The site on the Algoriphagus mannitol repressor posed a mixed chemical problem. One helix presented leucines and a tryptophan to be shielded from water, while a neighbouring loop and helix carried charged and polar groups that are costly to bury without partners. The binder was a 72-residue miniprotein with two helices joined by a loop.

Target: MGDKVDPLLELAVWGNLDRFSDYSLILLNGHVFLEKIIEIALKRMGDPDPEKLSFYSKVIRLKHLLGQSPHSDSIIYSLTELNRLRNKLAHEFKYDAKNGEFHSWSEHIHLNFEGEKYTKFTQRTKIVHAFSFLAINILEASNQE

Starting binder: PSPAERREALRNLDRVADAYRATPREFGRRAEEAAGDEDEINDDNAPDNVLRRAILQTLFTQMQANLAILAQ

A model of the two together, with the target as the first chain:
Amino acid sequence: MGDKVDPLLELAVWGNLDRFSDYSLILLNGHVFLEKIIEIALKRMGDPDPEKLSFYSKVIRLKHLLGQSPHSDSIIYSLTELNRLRNKLAHEFKYDAKNGEFHSWSEHIHLNFEGEKYTKFTQRTKIVHAFSFLAINILEASNQE
Amino acid sequence: PSPAERREALRNLDRVADAYRATPREFGRRAEEAAGDEDEINDDNAPDNVLRRAILQTLFTQMQANLAILAQ
């Protein structure tokens, strides 16, 4: 058992996101999914009621609680960027989520987080898989003592 | 759930996890065999990508059913 990746968590990401061909739906639903992951992490770290916080406020609280944990800078950067992309989608009527920014977001995650990497996924599939890496690393960071 | 139902649901989740682990390896292998055809690799509607999504959705449905049993 040298595998730190929870296959059922990865399957939950695939089940919730991989069904969408529309990148905007992946972005919106992935943002909701990660918001729940952050809530779990915050509860583990002692926050009594993180559900009342905005996504932005959850990320700020998480940054404070993670401190200098491994990958903490990359986790916070990736969540901040995801929130920025989601806000662009919400405020720009014809924002094209297939733009290079969402792909760049996923590439940063693939380069900076541990986990099994599959060599020949489509760009869409790599984006979906990046949500798995981020979710797993958020939860692992929340268990650091 | 009864102890027997709990054990069965846990076994089913182990089977789902094992099937999930095998799926990316199989489709990674198929993608490498098609390495000279980048149009097919990058097409979400290519037969292998459609099949992969169908398999993963089936596994997700099985996972949800067994998690629901455990949550009773």
């Amino acid at each position: 058992m040298g595998d730190k990746v929870d296959p059922l968590l990865e399957l939950a990401v695939w089940g919730n996101l991989d069904r969408f061909s529309d990148y905007s739906l992946i972005l919106l639903n992935g943002h909701v999914f990660l918001e729940k992951i952050i809530e779990i992490a915050l509860k583990r770290m002692g926050d009594p009621d993180p559900e009342k916080l905005s996504f932005y406020s959850k990320v700020i609280r998480l940054k404070h609680l993670l401190g200098q944990s491994p990958h903490s800078d990359s986790i916070i950067y990736s969540l901040t960027e995801l929130n920025r992309l989601r806000n662009k989608l919400a405020h720009e009527f014809k924002y094209d989520a297939k733009n290079g920014e969402f792909h760049s977001w996923s590439e940063h995650i693939h380069l900076n987080f541990e986990g099994e990497k599959y060599t020949k996924f489509t760009q869409r599939t790599k984006i979906v898989h990046a949500f798995s890496f981020l979710a797993i690393n958020i939860l692992e960071a929340s268990n650091q003592e | 759930p009864s102890p027997a139902e709990r054990r069965e649901a846990l076994r089913n989740l182990d089977r789902v996890a094992d099937a999930y682990r095998a799926t990316p390896r199989e489709f990674g292998r198929r993608a490498e065999e098609a390495a000279g055809d980048e149009d097919e690799i990058n097409d979400d509607n290519a037969p292998d990508n459609v099949l992969r999504r169908a398999i993963l959705q089936t596994l997700f449905t099985q996972m949800q059913a067994n998690l629901a049993i455990l949550a009773q």

Nothing was measured experimentally; all structures and binding effects were computed predictions.

At the start, binder Leu13, Ala17 and Tyr20 on the first helix, with Leu56, Leu59, Phe60 and Met63 on the second, covered the target helix from Pro7 to Gly15. Binder Asp44, in the loop, paired with target Arg124. Each mutant was built on the working design, the best so far. Below, residues belong to the binder unless marked as the target's.

## Mutant 1

The predicted affinity of Ala17Val/Glu32Asp/Asp43Thr came out about even with the start, which was kept. Val17 covered target Pro7 and Leu8 as alanine had, and position 43 stayed peripheral. The shorter Asp32 lost hold of target Thr119 and Lys120, but the binder shifted and Arg25 gained a hydrogen bond to target Tyr118, perhaps compensating.

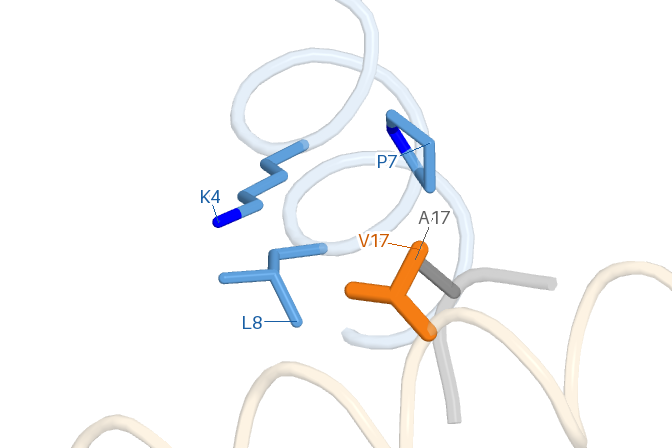
Ala17Val beside target Lys4, Pro7 and Leu8, with the old side chain gray, the new one orange and target residues blue. The close-ups each come from a single predicted structure, whose polar contacts are dashed; a bond that most other predictions lack is treated as absent in the text.

## Mutant 2

The modelled grip of Leu13Gln/Asn42Val/Phe60Met was far looser than before. Leu13 had rested on target Leu8, and Phe60 on target Leu11, Ala12 and Gly15, while Asn42 only grazed the target loop. The mutant could not be placed reliably, so lost hydrophobic packing was only a plausible cause.

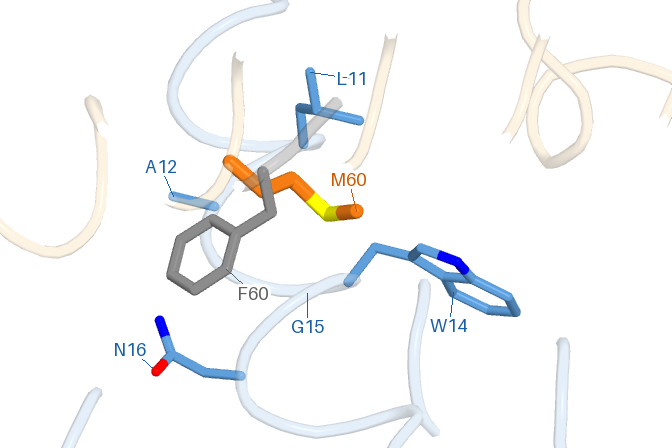
Phe60Met near target Leu11, Ala12 and Gly15.

## Mutant 3

Asn42Asp/Met63Leu was expected to bind more strongly and became the working design. Where Asn42 had brushed target Thr122, Asp42 settled against it and hydrogen-bonded to the backbone of target Gln123, a natural role for a carboxylate. Leu63 kept methionine's contacts with target Leu8, Leu11 and Ala12. Neither mutation was tested alone.

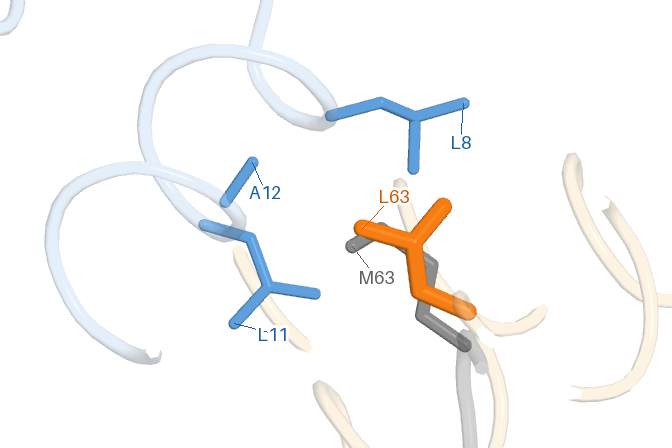
Met63Leu beside target Leu8, Leu11 and Ala12.

## Mutant 4

The computed affinity of Leu13Glu/Arg21Phe/Asp42Arg came out far behind the working design. The mutations put a charge where Leu13 had met target Leu8, replaced the arginine lying against target Pro7, and removed the carboxylate bonded to target Gln123. No dependable pose emerged to show which mattered.

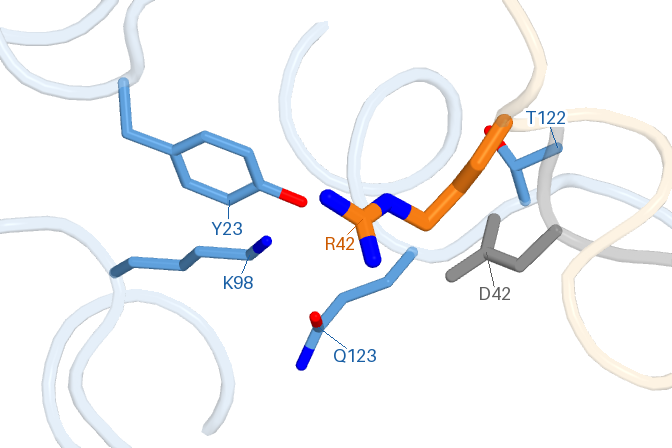
Asp42Arg laid onto the earlier design's pose, near target Thr122 and Gln123.

## Mutant 5

Leu13His/Asp44Asn had a much looser predicted grip. Histidine brought polarity to the contact with target Leu8, and asparagine lacked the charge behind Asp44's salt bridge to target Arg124. Either could have hurt, but the pose was again too uncertain to read.

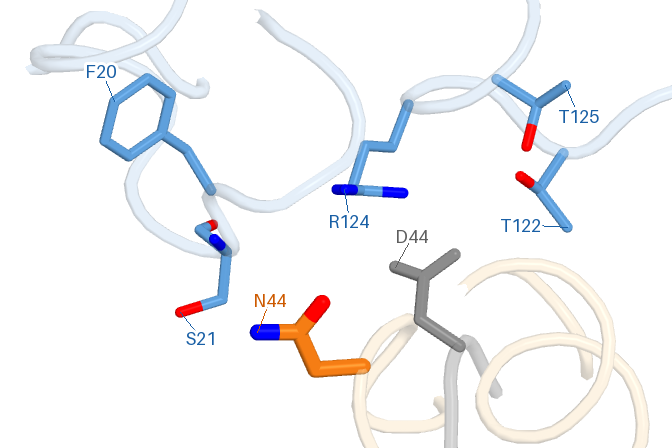
Asp44Asn near target Thr122, Arg124 and Thr125.

## Mutant 6

Leu13Asn/Leu59Val was expected to bind far more weakly than the working design. The two leucines had covered target Leu8 and Leu11, respectively, and their replacements gave no trustworthy pose. Every polar replacement of Leu13 had now ended this way, suggesting a role in packing or helix stability, although each had come with other mutations.

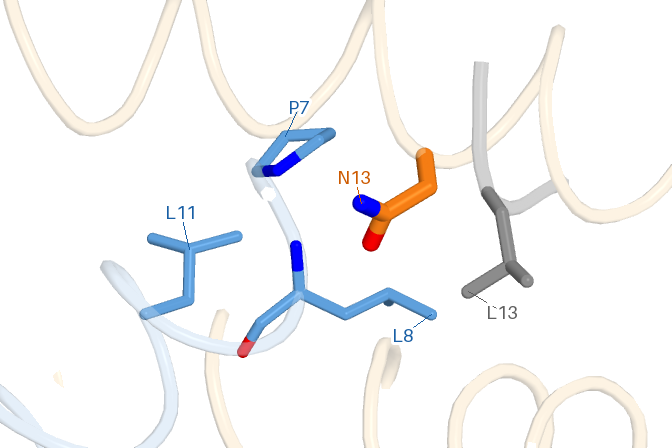
Leu13Asn near target Pro7, Leu8 and Leu11.

## Mutant 7

The predicted affinity of Pro24Glu/Gln57Asn came out ahead, and both mutations were carried forward. Pro24 had no consistent partner in the working design. In a shifted pose, Glu24 lay against target Trp14 and Phe121 and hydrogen-bonded to target His129. Removing proline may also have steadied the helix. Asn57 gave up glutamine's hydrogen bond to the backbone of target Gly15, so position 24 was the likelier, though unproven, source of the gain.

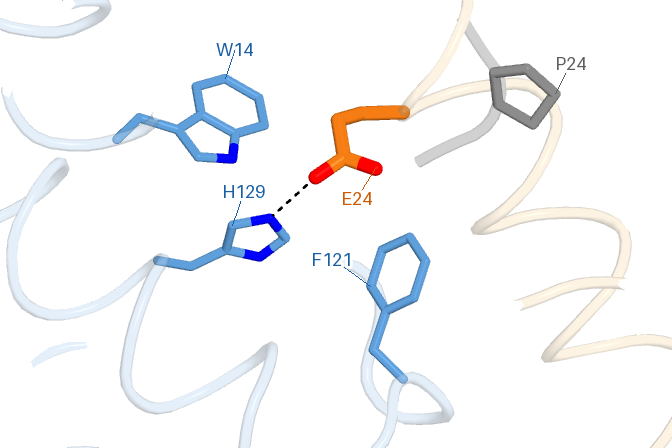
Pro24Glu with target Trp14, Phe121 and His129, the old binder laid onto the new pose.

## Mutant 8

The computed grip of Tyr20Phe/Arg53Lys/Phe60Ile was far looser than before. Phe20 and Ile60 both still lay along the target helix, so their contacts explained little. Lys53 sat near target Arg124, which Arg53 had only skimmed, and may have been repelled by it. Leu13 also left target Leu8.

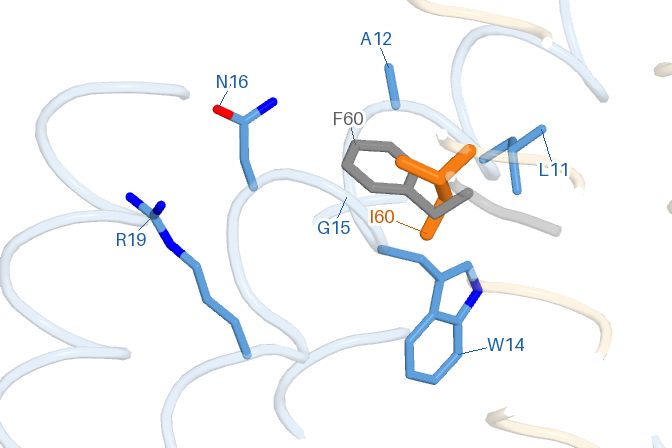
Phe60Ile near target Leu11, Trp14, Gly15 and Asn16.

## Mutant 9

Gly28Asn/Ala35Glu/Phe60His was predicted to bind much more weakly. Asn28 gained a hydrogen bond to the backbone of target Lys120, and His60 added one to target Arg19 while keeping phenylalanine's contacts. However, positions 35, 38 and 40 all let go of target Lys120. Those losses, or the cost of burying polar groups, may have outweighed the new bonds.

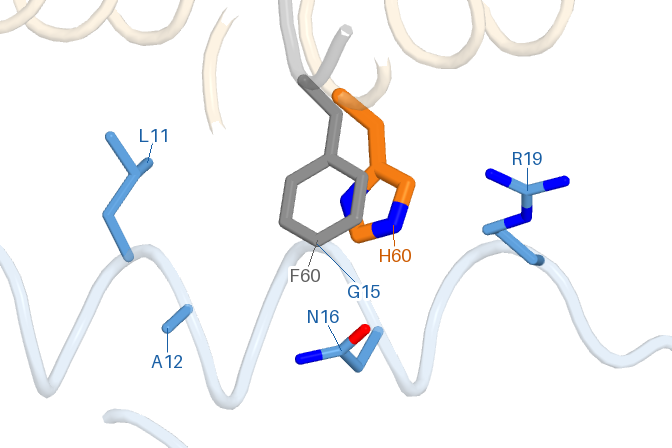
Phe60His beside target Gly15, Asn16 and Arg19.

## Mutant 10

Set against the working design, Asp43Ser/Leu63Asn fell far behind in modelled affinity. Position 43 remained marginal. Asn63 still met target Leu11 and added a hydrogen bond to the backbone of target Leu8, but an amide probably suited this nonpolar patch poorly. The binder shifted, and Tyr20 and Glu24 left target Trp14.

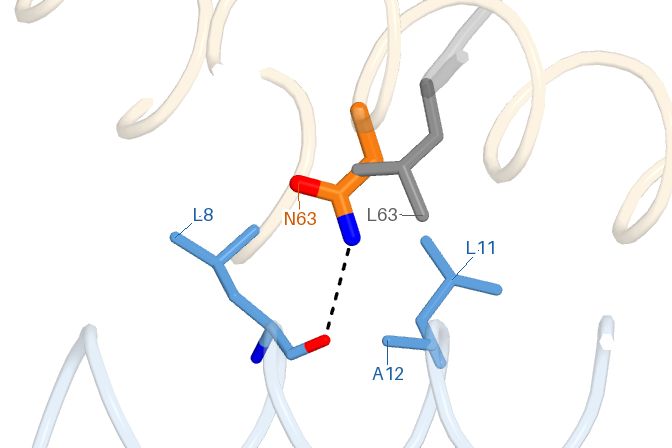
Leu63Asn beside target Leu8, Leu11 and Ala12.

## Mutant 11

The predicted grip of Tyr20Asp/Ile41Val was looser than before. Tyrosine's ring had covered target Leu11 and Trp14. In a shifted pose, Asp20 instead met target Pro7 and sat near target Glu10, probably trading hydrophobic packing for charge repulsion. Val41 lost isoleucine's faint contact with the target loop.

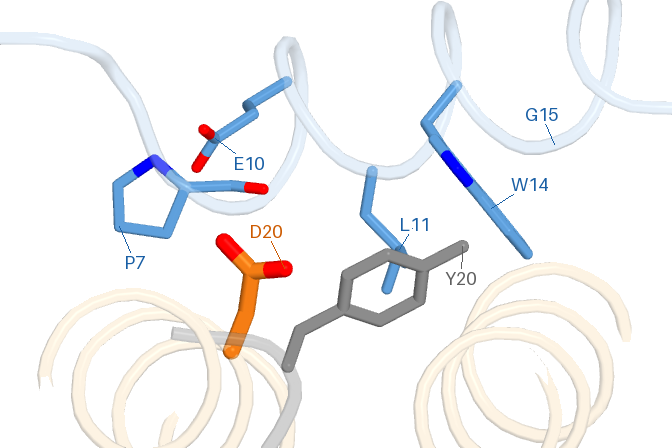
Tyr20Asp near target Pro7, Glu10, Leu11 and Trp14.

## Mutant 12

Ala35Val/Asp43Tyr/Leu63Met was expected to bind about on par with the working design and was not adopted. Val35 eased away from target Lys120, and Tyr43 stayed at the edge. Met63 reached target Leu8, Leu11 and Ala12, whereas leucine had by then held only target Leu11. Both flexible nonpolar side chains seemed acceptable here.

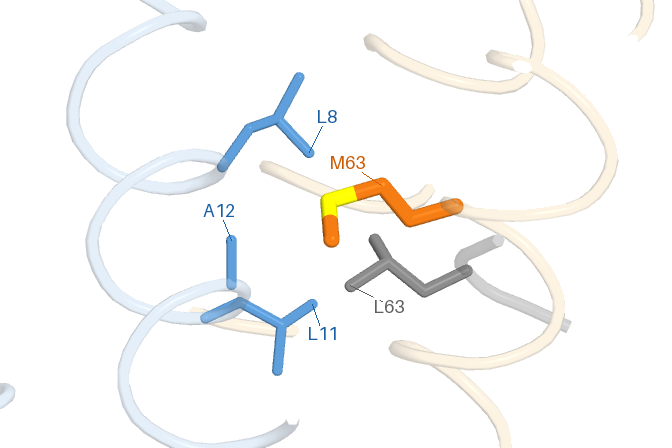
Leu63Met beside target Leu8, Leu11 and Ala12.

## Mutant 13

The computed affinity of Arg52Phe/Phe60Thr came out far behind. In a shifted pose, Phe52 found target Trp14, Thr119 and Phe121 but forfeited arginine's salt bridge to target Asp18. The small Thr60 scarcely reached the helix where Phe60 had covered target Gly15 and Asn16. The new aromatic packing apparently could not repay these losses.

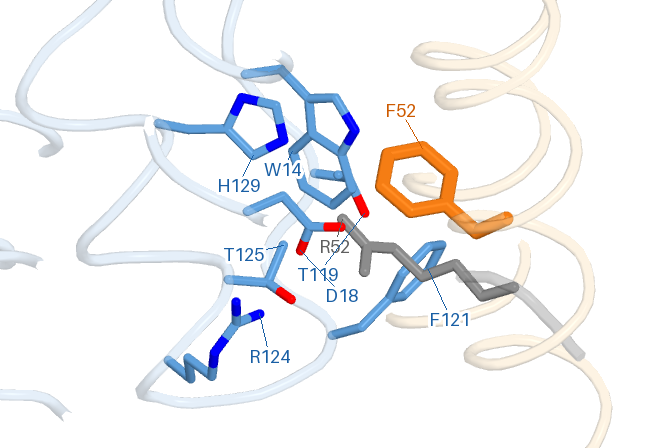
Arg52Phe near target Trp14, Asp18, Phe121 and Arg124.

## Mutant 14

The modelled grip of Glu24Met/Asp42Asn/Phe60Leu was about as tight as before, and the working design stood. Met24 kept target Trp14 and gained target Tyr118, while Leu60 still covered target Gly15. The hydrogen bonds from positions 24 and 42 disappeared, perhaps offset by new packing of Val16 and Ala17 against target Leu8.

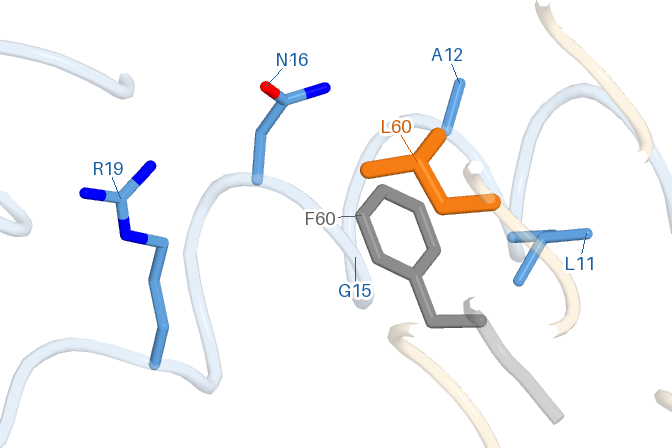
Phe60Leu near target Leu11, Gly15 and Asn16.

## Mutant 15

Ala31Glu/Leu63Phe was expected to bind more weakly than the working design. Glu31 kept alanine's contact with target Lys120 and added a hydrogen bond to its backbone. Phe63 met target Leu8 and Ala12 in place of target Leu11. The bulky ring may have driven the accompanying shift in pose, in which Glu24 left target Trp14.

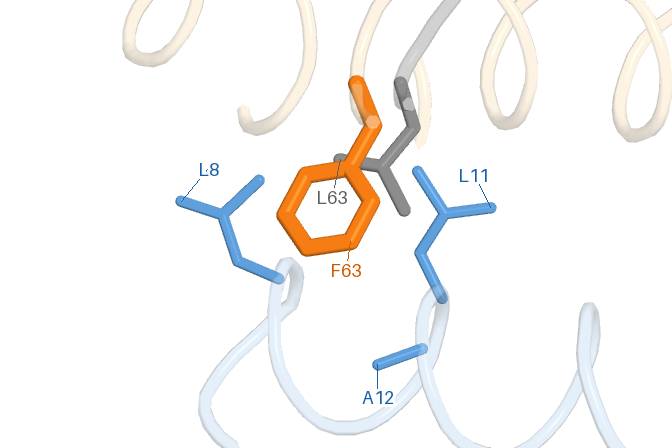
Leu63Phe beside target Leu8, Leu11 and Ala12.

## Mutant 16

The predicted affinity of Arg15Gly/Ala46Gly/Asn57Arg came out ahead, and all three mutations were kept. Asn57 had only brushed target Arg19, whereas Arg57 lay against target Trp14, whose ring suits a long cationic side chain. Tyr20 and Glu24 left that ring, and Val16 and Ala17 replaced Leu13 on target Leu8. Positions 15 and 46 had no lasting target contact before or after, though indirect effects remained possible.

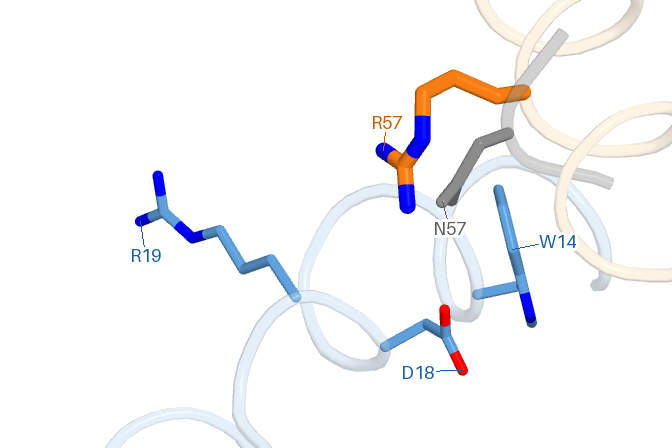
Asn57Arg near target Trp14, Asp18 and Arg19.

## The resulting design

Mutant 16 was the best overall and was predicted to bind far better than the start, with a confidently modelled interface. It differed from the start by Arg15Gly/Pro24Glu/Asn42Asp/Ala46Gly/Gln57Arg/Met63Leu.

Final binder: PSPAERREALRNLDGVADAYRATEREFGRRAEEAAGDEDEIDDDNGPDNVLRRAILRTLFTQLQANLAILAQ

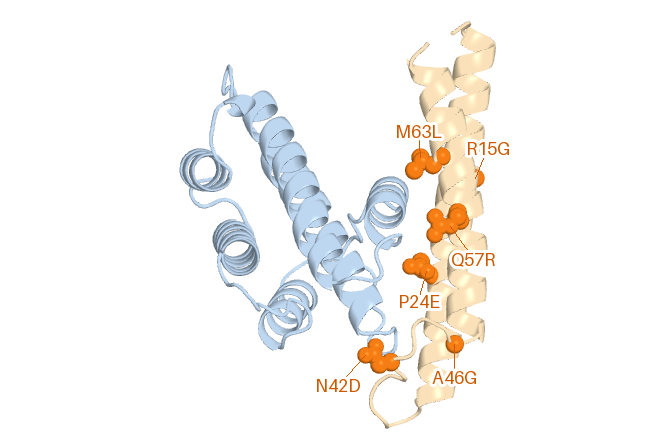
The whole final complex, with the target pale blue, the binder pale orange and side chains that differ from the start as orange spheres.

The predictions favored nonpolar cover for the target helix from Pro7 to Gly15, supplied by Val16, Ala17, Tyr20, Leu56, Leu59, Phe60 and Leu63. The better designs had an aromatic ring at 20, phenylalanine or leucine at 60, and leucine or methionine at 63. Around this core, the predictions favored Arg57 against target Trp14, Glu24 bonded to target His129, and the acidic Asp42 and Asp44 along target Thr122 to Arg124, although the bonds from 24 and 42 appeared replaceable. Ala31, Glu32, Ala35 and Glu40 surrounded target Lys120.

The disfavored mutants carried polar residues at 13, 60 or 63, β-branched ones at 59 or 60, aspartate at 20 or phenylalanine at 63, or had lost the charge at 44 or 52. Since mutations always came in groups, each of these cautions was an inference. Overall, the predictions favored keeping the hydrophobic cover intact over adding hydrogen bonds at its expense.